The target is a bacterial BFN domain-containing protein.

Target sequence: MVQVELSKIIIDEKRQDQIIVLKEKNGDRQLPIVIGFLEASSIKMKLAGVEPPRPMTHDLLVSTFEGLDAKLERLIIDKMVNNTFHAKLEFKTKGGEIRIIDARPSDGIALAVRTSAAIFVEEDVLKKAAITKIE

Starting design, a 68-residue minibinder: QSKLERVFDRSMEIGKILAEDRGESNPNAFYIALPIFIQIFSRETGSTDLEEARRAYREYMAEVRRRQ

Predicted starting complex, target first:
Amino acid sequence: MVQVELSKIIIDEKRQDQIIVLKEKNGDRQLPIVIGFLEASSIKMKLAGVEPPRPMTHDLLVSTFEGLDAKLERLIIDKMVNNTFHAKLEFKTKGGEIRIIDARPSDGIALAVRTSAAIFVEEDVLKKAAITKIE
Amino acid sequence: QSKLERVFDRSMEIGKILAEDRGESNPNAFYIALPIFIQIFSRETGSTDLEEARRAYREYMAEVRRRQ
Repeated sequence: MVQVELSKIIIDEKRQDQIIVLKEKNGDRQLPIVIGFLEASSIKMKLAGVEPPRPMTHDLLVSTFEGLDAKLERLIIDKMVNNTFHAKLEFKTKGGEIRIIDARPSDGIALAVRTSAAIFVEEDVLKKAAITKIE
Repeated sequence: QSKLERVFDRSMEIGKILAEDRGESNPNAFYIALPIFIQIFSRETGSTDLEEARRAYREYMAEVRRRQ
């Protein structure tokens, strides 16, 4: 698997589909992922330093797992099924146990930007769906 | 304008934005737009038929090239 970073968010408030772009940390491949407006807005608000007056869903999720002494270690975008990306959240619990939770990439990224968890993509996902620079 | 044409137009809009960020030409925008089209196609239509999506994309791409 390859480490990536959130490179860009394209938001159009008048449309349902929003785009995030993940970029290889040490490479030039980029992975565009279509996500919903609410998830994109959640990510954008966190990146812009906007703090809502009450915790939103993703804030509550972070408070919940941190309050249970679990740490989000990694987000892994592990496969594409029926033209949809799948992801896994890798948690480390108080006792050092690793727990794997199925998630949408959009929710995983919203949690990762809040926790600074590393983001990874499986090589075969990048081979199938990444944009490669053409010389 | 058909539903698939709107999906194609949206995908190309995004592809052009990303191509400009990368310093790439419009031919690369078509390449960039394809994986985006496939994802939006599935979300908009509910269809998971990859070959249907690719066929529709090729038809619209060919139409755009003919008008150049």

All structures and outcomes here come from a prediction model rather than from measurement, so real binding may differ.

## Mutant 1: L18M

L18, on the binder's first helix, rests against the target's K8, I10 and V21. With L18M, predicted binding is about the same, and the starting design remains the running best. Methionine keeps the target's V21 and trades K8 and I10 for I131, while the binder's I14 picks up I10. A flexible hydrophobic side chain seems an adequate substitute.

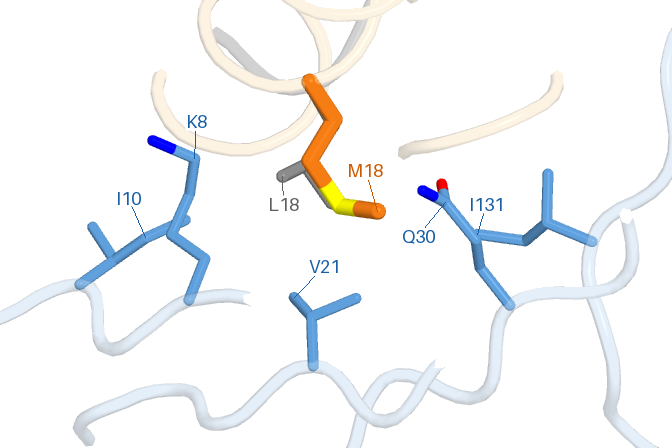
L18M, with the old side chain in gray, the new one in orange, and target residues K8, I10, V21 and I131 in blue. These views use one predicted model apiece and draw its polar contacts as dashes; some don't hold up in repeat predictions, and the text doesn't count them.

## Mutant 2: Q39I

Q39I replaces a glutamine on the second helix that hydrogen bonds to the backbone of the target's P32 and V34 and packs against I33, V34 and F85. Computed binding goes down sharply, and the mutation is dropped. The model cannot place this binder with confidence, so there are no new contacts to interpret. Isoleucine's side chain cannot make those hydrogen bonds, and its branched shape may also fit poorly.

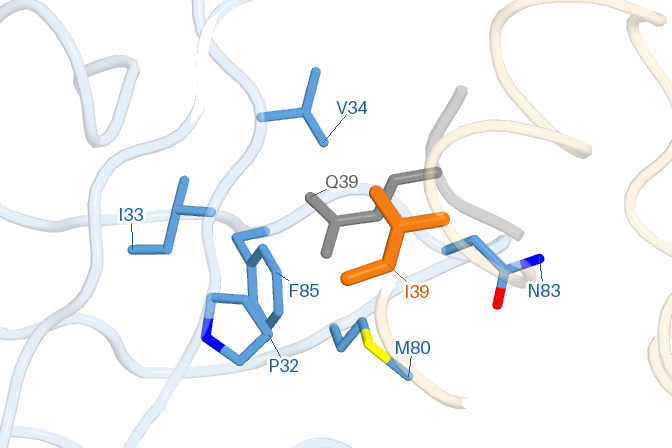
Q39I with target residues P32, I33, V34 and F85.

## Mutant 3: E44K

On the second helix, E44 sits near another negative charge, the target's D17. Reversing its charge with E44K leaves computed binding essentially level, so glutamate stays. Lysine does form a salt bridge with D17, but the pairing apparently adds little, perhaps because water screens the charges.

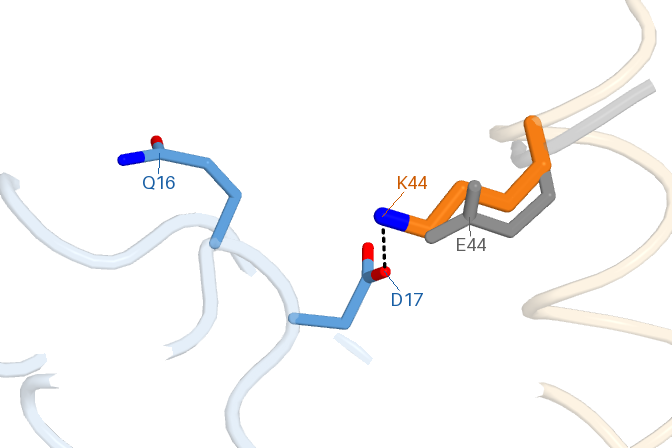
E44K beside the target's Q16 and D17.

## Mutant 4: Q39M

Q39M puts an unbranched, nonpolar side chain in place of the glutamine that bonds to the target's backbone at P32 and V34. This mutant is less likely to bind, by the model, and is set aside. Methionine still touches the target's V34 and F85, but the hydrogen bonds are gone, which is the likely cost. The binder's R10 also loses its bond to the target's D17 backbone, and E13 its salt bridge to R15.

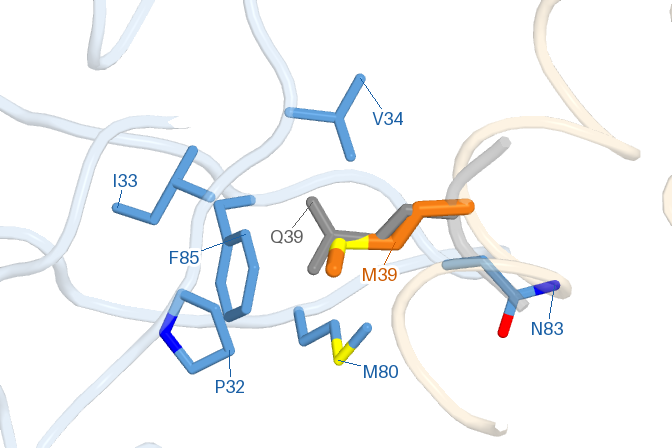
Q39M among target residues P32, I33, V34 and F85.

## Mutant 5: I14M

I14M changes a first-helix isoleucine that lies against the target's I19. Predicted binding is weaker, and isoleucine is retained. Methionine still reaches I19, and the binder's I36 now touches it too, so the contacts do not explain the decline.

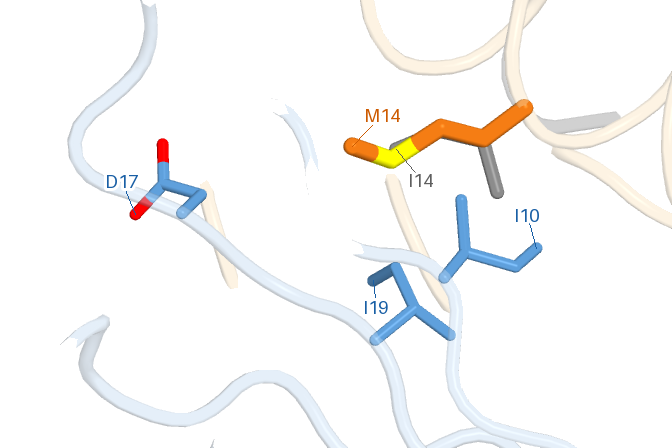
I14M near the target's I10, D17 and I19.

## Mutant 6: R43P

The binder's R43 leans on the target's V34 from the second helix. R43P is expected to hurt a great deal and is not kept. Proline makes no lasting contact with the target, and the binder's I40 loses V34 as well. Lacking a backbone NH, proline probably distorts this stretch of helix, in addition to removing arginine's reach and charge.

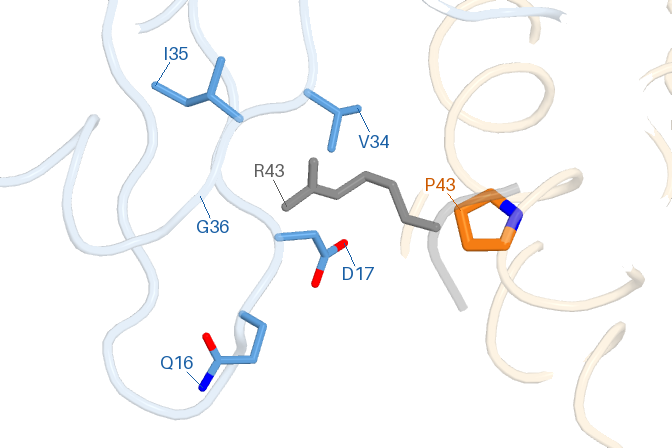
R43P with target residues D17, V34 and I35.

## Mutant 7: E13R

E13, on the first helix, forms a salt bridge with the target's R15 but also lies near the negatively charged D12. With E13R, computed binding goes down, leaving the running best unchanged. Arginine pairs with D12 instead, and the binder's I17 loses touch with the target's I10. The new salt bridge may not make up for the old one and the lost packing.

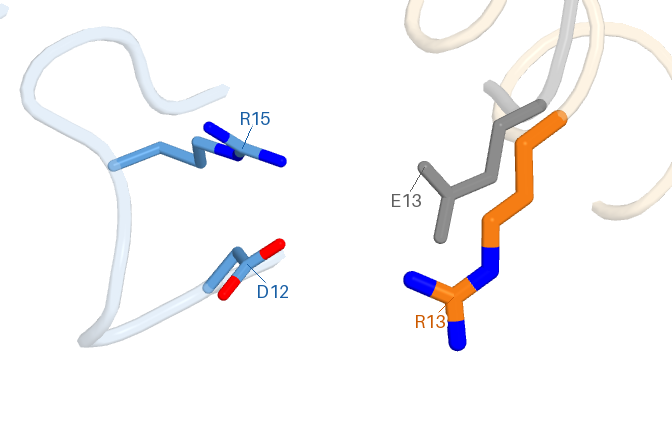
E13R beside the target's D12 and R15.

## Mutant 8: S42T

S42T adds a methyl group to a second-helix serine that hydrogen bonds to the target's N83. Predicted binding is stronger, and this mutant becomes the running best. Threonine keeps the same bond. Elsewhere, the binder's R22 gains contact with the target's I131, while the binder's E13 loses its salt bridge to R15. These changes offer no clear explanation, though the binder may settle a little differently.

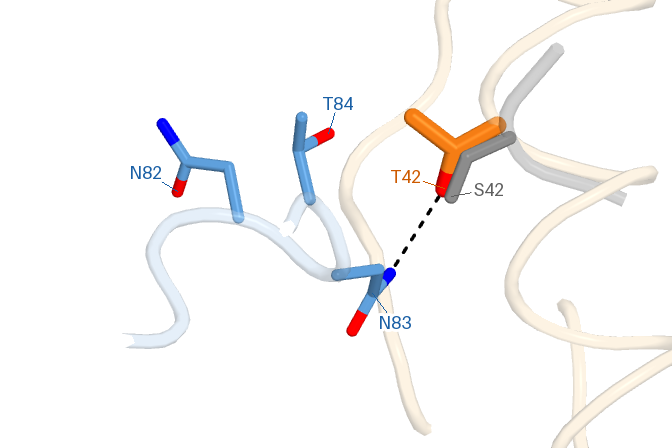
S42T with target residues N82, N83 and T84.

## Mutant 9: L18F

With T42 in place, L18F brings an aromatic ring to the spot where leucine meets the target's K8, I10 and V21. By the model, the mutant is far less likely to bind, so leucine stays. Phenylalanine touches the target's I10, V21 and I131, but the binder's R22 loses its hydrogen bond to Q30 and its contact with I131. Since methionine is tolerated here, the ring's rigid bulk is the likely problem.

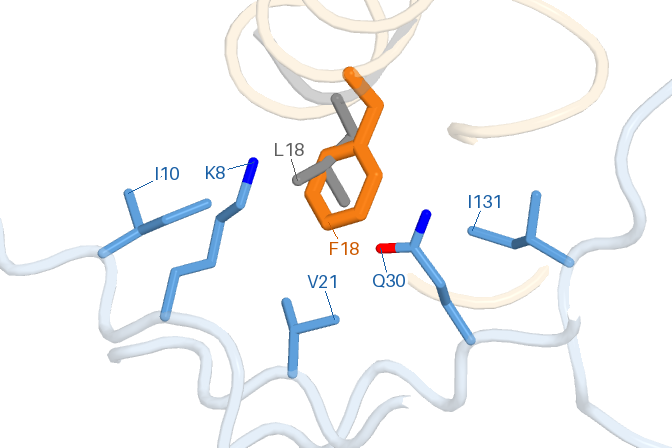
L18F among the target's K8, I10, V21, Q30 and I131.

## Mutant 10: R22Q

R22, on the first helix, hydrogen bonds to the target's Q30 and lies along both Q30 and I131. R22Q is expected to hurt, and it is discarded. Glutamine gives up both partners and touches the target's K133 instead. It is probably too short to bridge the gap that arginine spans.

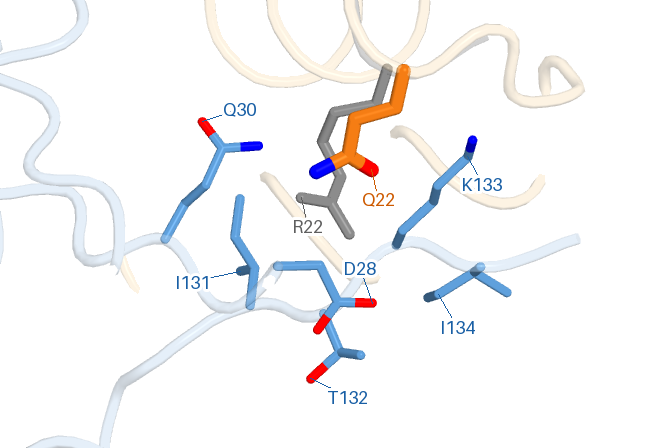
R22Q with target residues Q30, I131 and K133.

## Mutant 11: R43E

In the running best, R43 makes a salt bridge with the target's D17 as well as touching V34. Predicted binding is much weaker after R43E, and arginine is retained. Glutamate only grazes those two residues. Because it is comfortable in a helix, the likelier causes are lost packing and repulsion from D17.

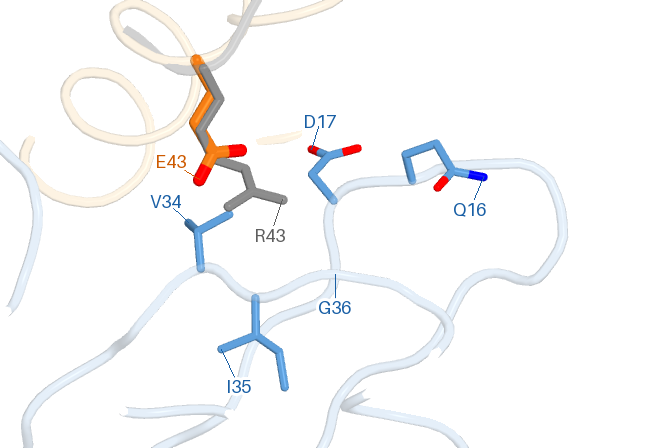
R43E near the target's D17, V34 and I35.

## Mutant 12: R10W

The first helix's R10 now rests against the target's R15, putting two positive charges together. With R10W, computed binding goes up, and the mutation joins S42T in the running best. Tryptophan packs against the target's I10, D12 and R15 and hydrogen bonds to the D17 backbone. The binder's E13 also regains its salt bridge with R15. The gain plausibly comes from removing a repulsion while supplying a broad ring with its own hydrogen bond donor.

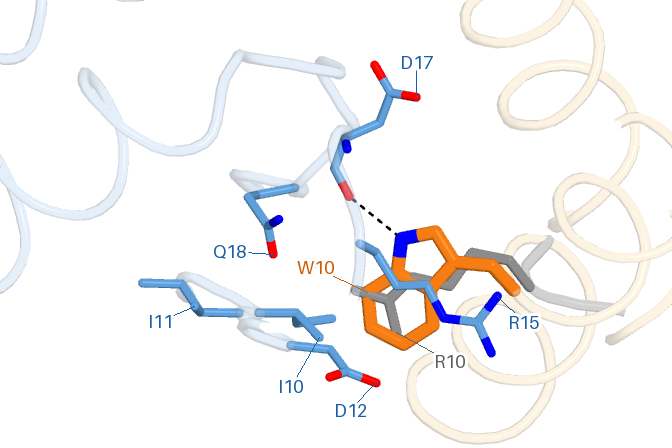
R10W among target residues I10, D12, R15 and D17.

## Mutant 13: W10D

W10D puts a small acid in place of the tryptophan that covers the target's I10, D12 and R15 and bonds to the D17 backbone. The model finds this mutant much less likely to bind, so tryptophan stays. Aspartate forms a salt bridge with R15 but loses the other partners, and contacts shift elsewhere, including the loss of a backbone hydrogen bond from the binder's R6 to R15. A matching charge seems a poor replacement for the ring's packing and hydrogen bond.

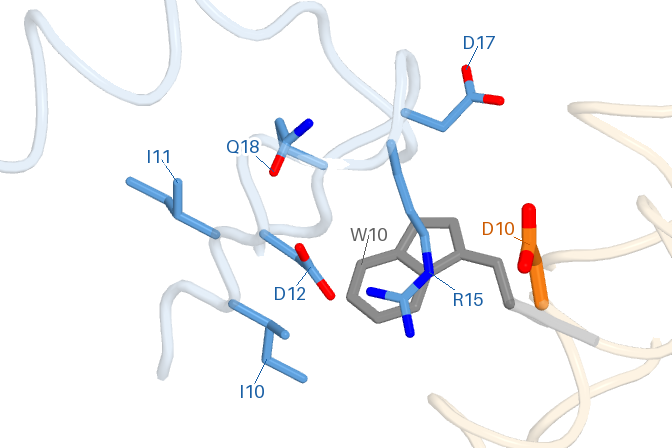
W10D with the target's I10, D12, R15 and D17.

## Mutant 14: L50D

L50, on the binder's third helix, only brushes the target's N83. L50D is expected neither to help nor to hurt and is not carried forward. Aspartate hydrogen bonds to N83 while the binder's T42 stops doing so, which suggests that one bond simply replaces another.

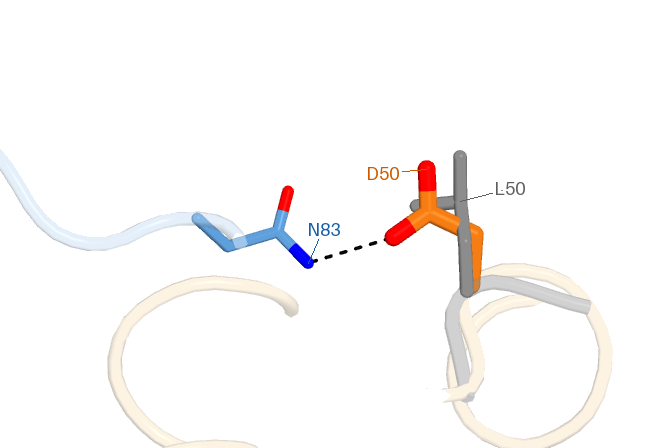
L50D beside target residue N83.

## Mutant 15: I40T

I40T places a smaller, more polar side chain where a second-helix isoleucine packs against the target's D17 and V34. Computed binding goes down, and the running best stands. Threonine scarcely reaches either residue, and the binder's W10 shifts from the target's I10 and D12 toward D17, Q18 and I19. Isoleucine's hydrophobic bulk may help seat both helices.

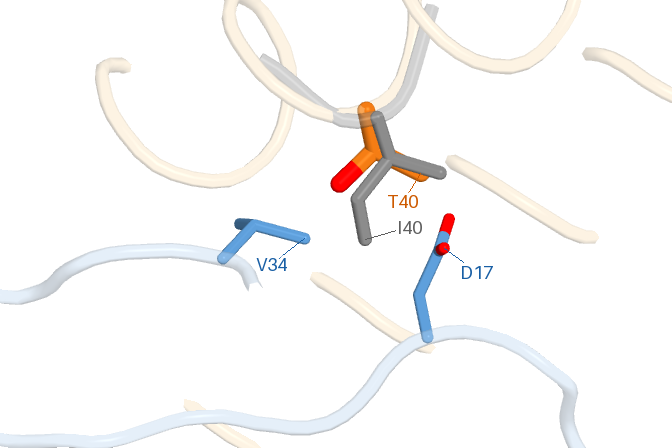
I40T with target residues D17 and V34.

## Mutant 16: Q39M on the running best

Q39M returns, now in a design carrying W10 and T42, where glutamine still bonds to the target's P32 and V34 backbone and touches V34 and F85. Predicted binding is again weaker, and glutamine stays. Methionine packs against the target's V34, F85 and also M80. Even this added hydrophobic contact appears unable to replace the backbone hydrogen bonds.

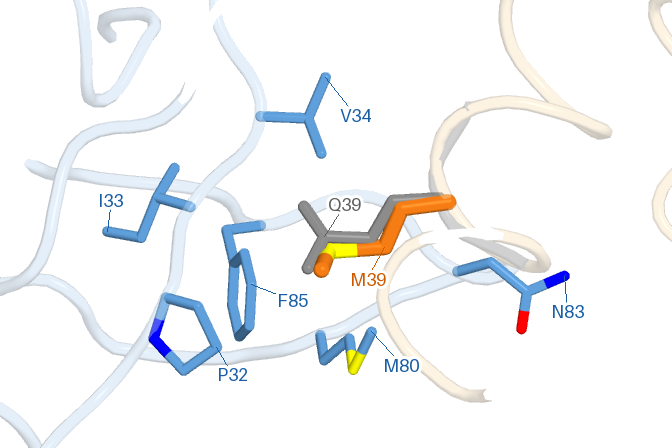
Q39M among the target's P32, V34, M80 and F85.

## Mutant 17: I40N

I40N swaps the isoleucine lying against the target's D17 and V34 for a polar amide. The mutation is expected to hurt badly and is rejected. Asparagine keeps only V34. The binder's W10 loses the target's I10 and its bond to the D17 backbone, and the binder's E13 loses its salt bridge to R15. As with threonine, a polar residue here seems to unsettle the neighbouring helix.

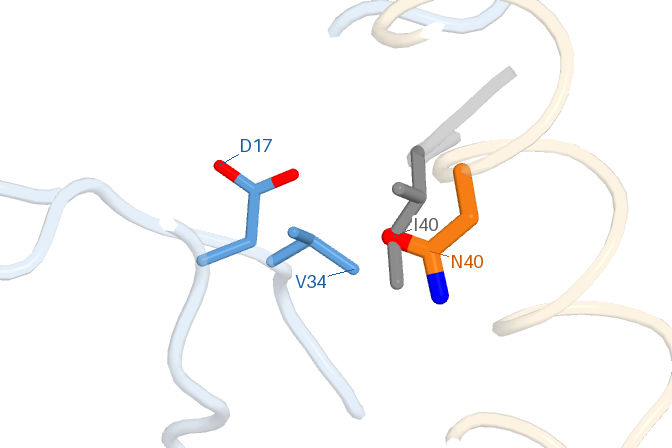
I40N beside the target's D17 and V34.

## Mutant 18: Y31K

Y31, early in the second helix, touches I134 at the end of the target chain. After Y31K the binder is about as likely to bind, by the model, and tyrosine is retained. Lysine touches I134 too, so this contact does not appear to need an aromatic ring.

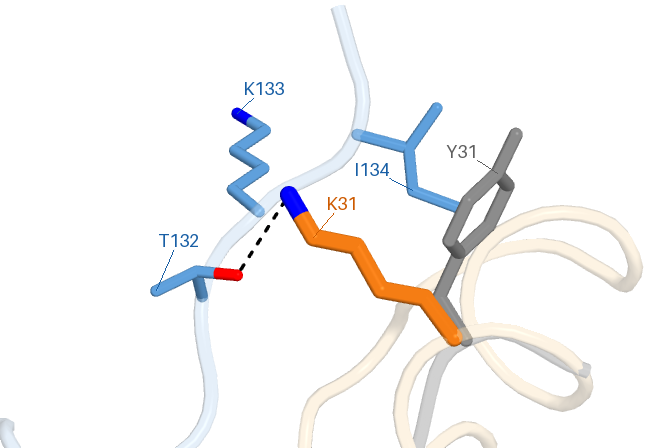
Y31K with target residues T132, K133 and I134.

## Mutant 19: I38N

The second helix's I38 sits against the target's N83. Predicted binding is weaker with I38N, so the mutation is left out. Asparagine makes little contact with N83, and two hydrogen bonds disappear: from the binder's T42 to N83, and from its N28 to the target's I134 backbone. Isoleucine's packing probably helps hold this helix in position.

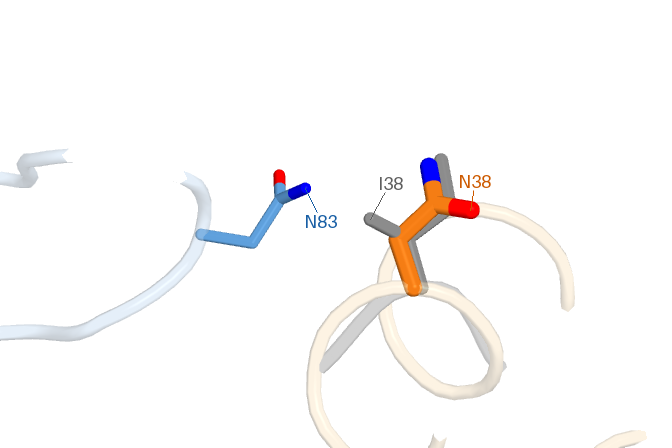
I38N near the target's N83.

## What this target wants from a binder

The best design overall is R10W+S42T, whose predicted binding is much stronger than the starting design's, with a confidently modelled interface.

Final sequence: QSKLERVFDWSMEIGKILAEDRGESNPNAFYIALPIFIQIFTRETGSTDLEEARRAYREYMAEVRRRQ

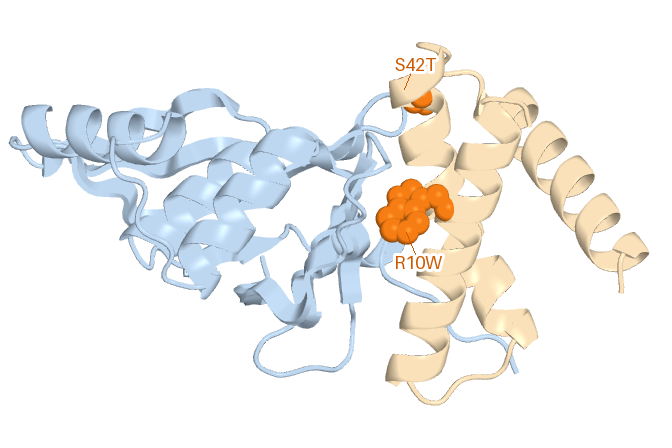
The final complex, with the target in pale blue, the binder in pale orange and the side chains from R10W+S42T as orange spheres.

On the binder's first helix, the predictions favor tryptophan at position 10, covering the target's I10, D12 and R15 and bonding to the D17 backbone. They prefer isoleucine at 14 against the target's I19, and leucine or methionine at 18 against V21. Glutamate at 13 pairs with the target's R15, and a long arginine at 22 reaches Q30 and I131.

On the second helix, they favor glutamine at 39 to bond with the target's backbone at P32 and V34. Around it, they prefer hydrophobic isoleucines at 38 and 40, threonine at 42 beside the target's N83, and arginine at 43 against D17 and V34. Binder positions 31, 44 and 50 each tolerate the one substitution tried.

The changes to avoid, by the model, are a nonpolar residue at 39, small polar residues at 38 or 40, a bulky ring at 18, proline or an acid at 43, and a small acid at 10. A new salt bridge is not enough by itself, since those introduced at 10, 13 and 44 bring no computed gain. The predictions favor side chains that fit the target's surface closely and preserve the hydrogen bonds to its backbone.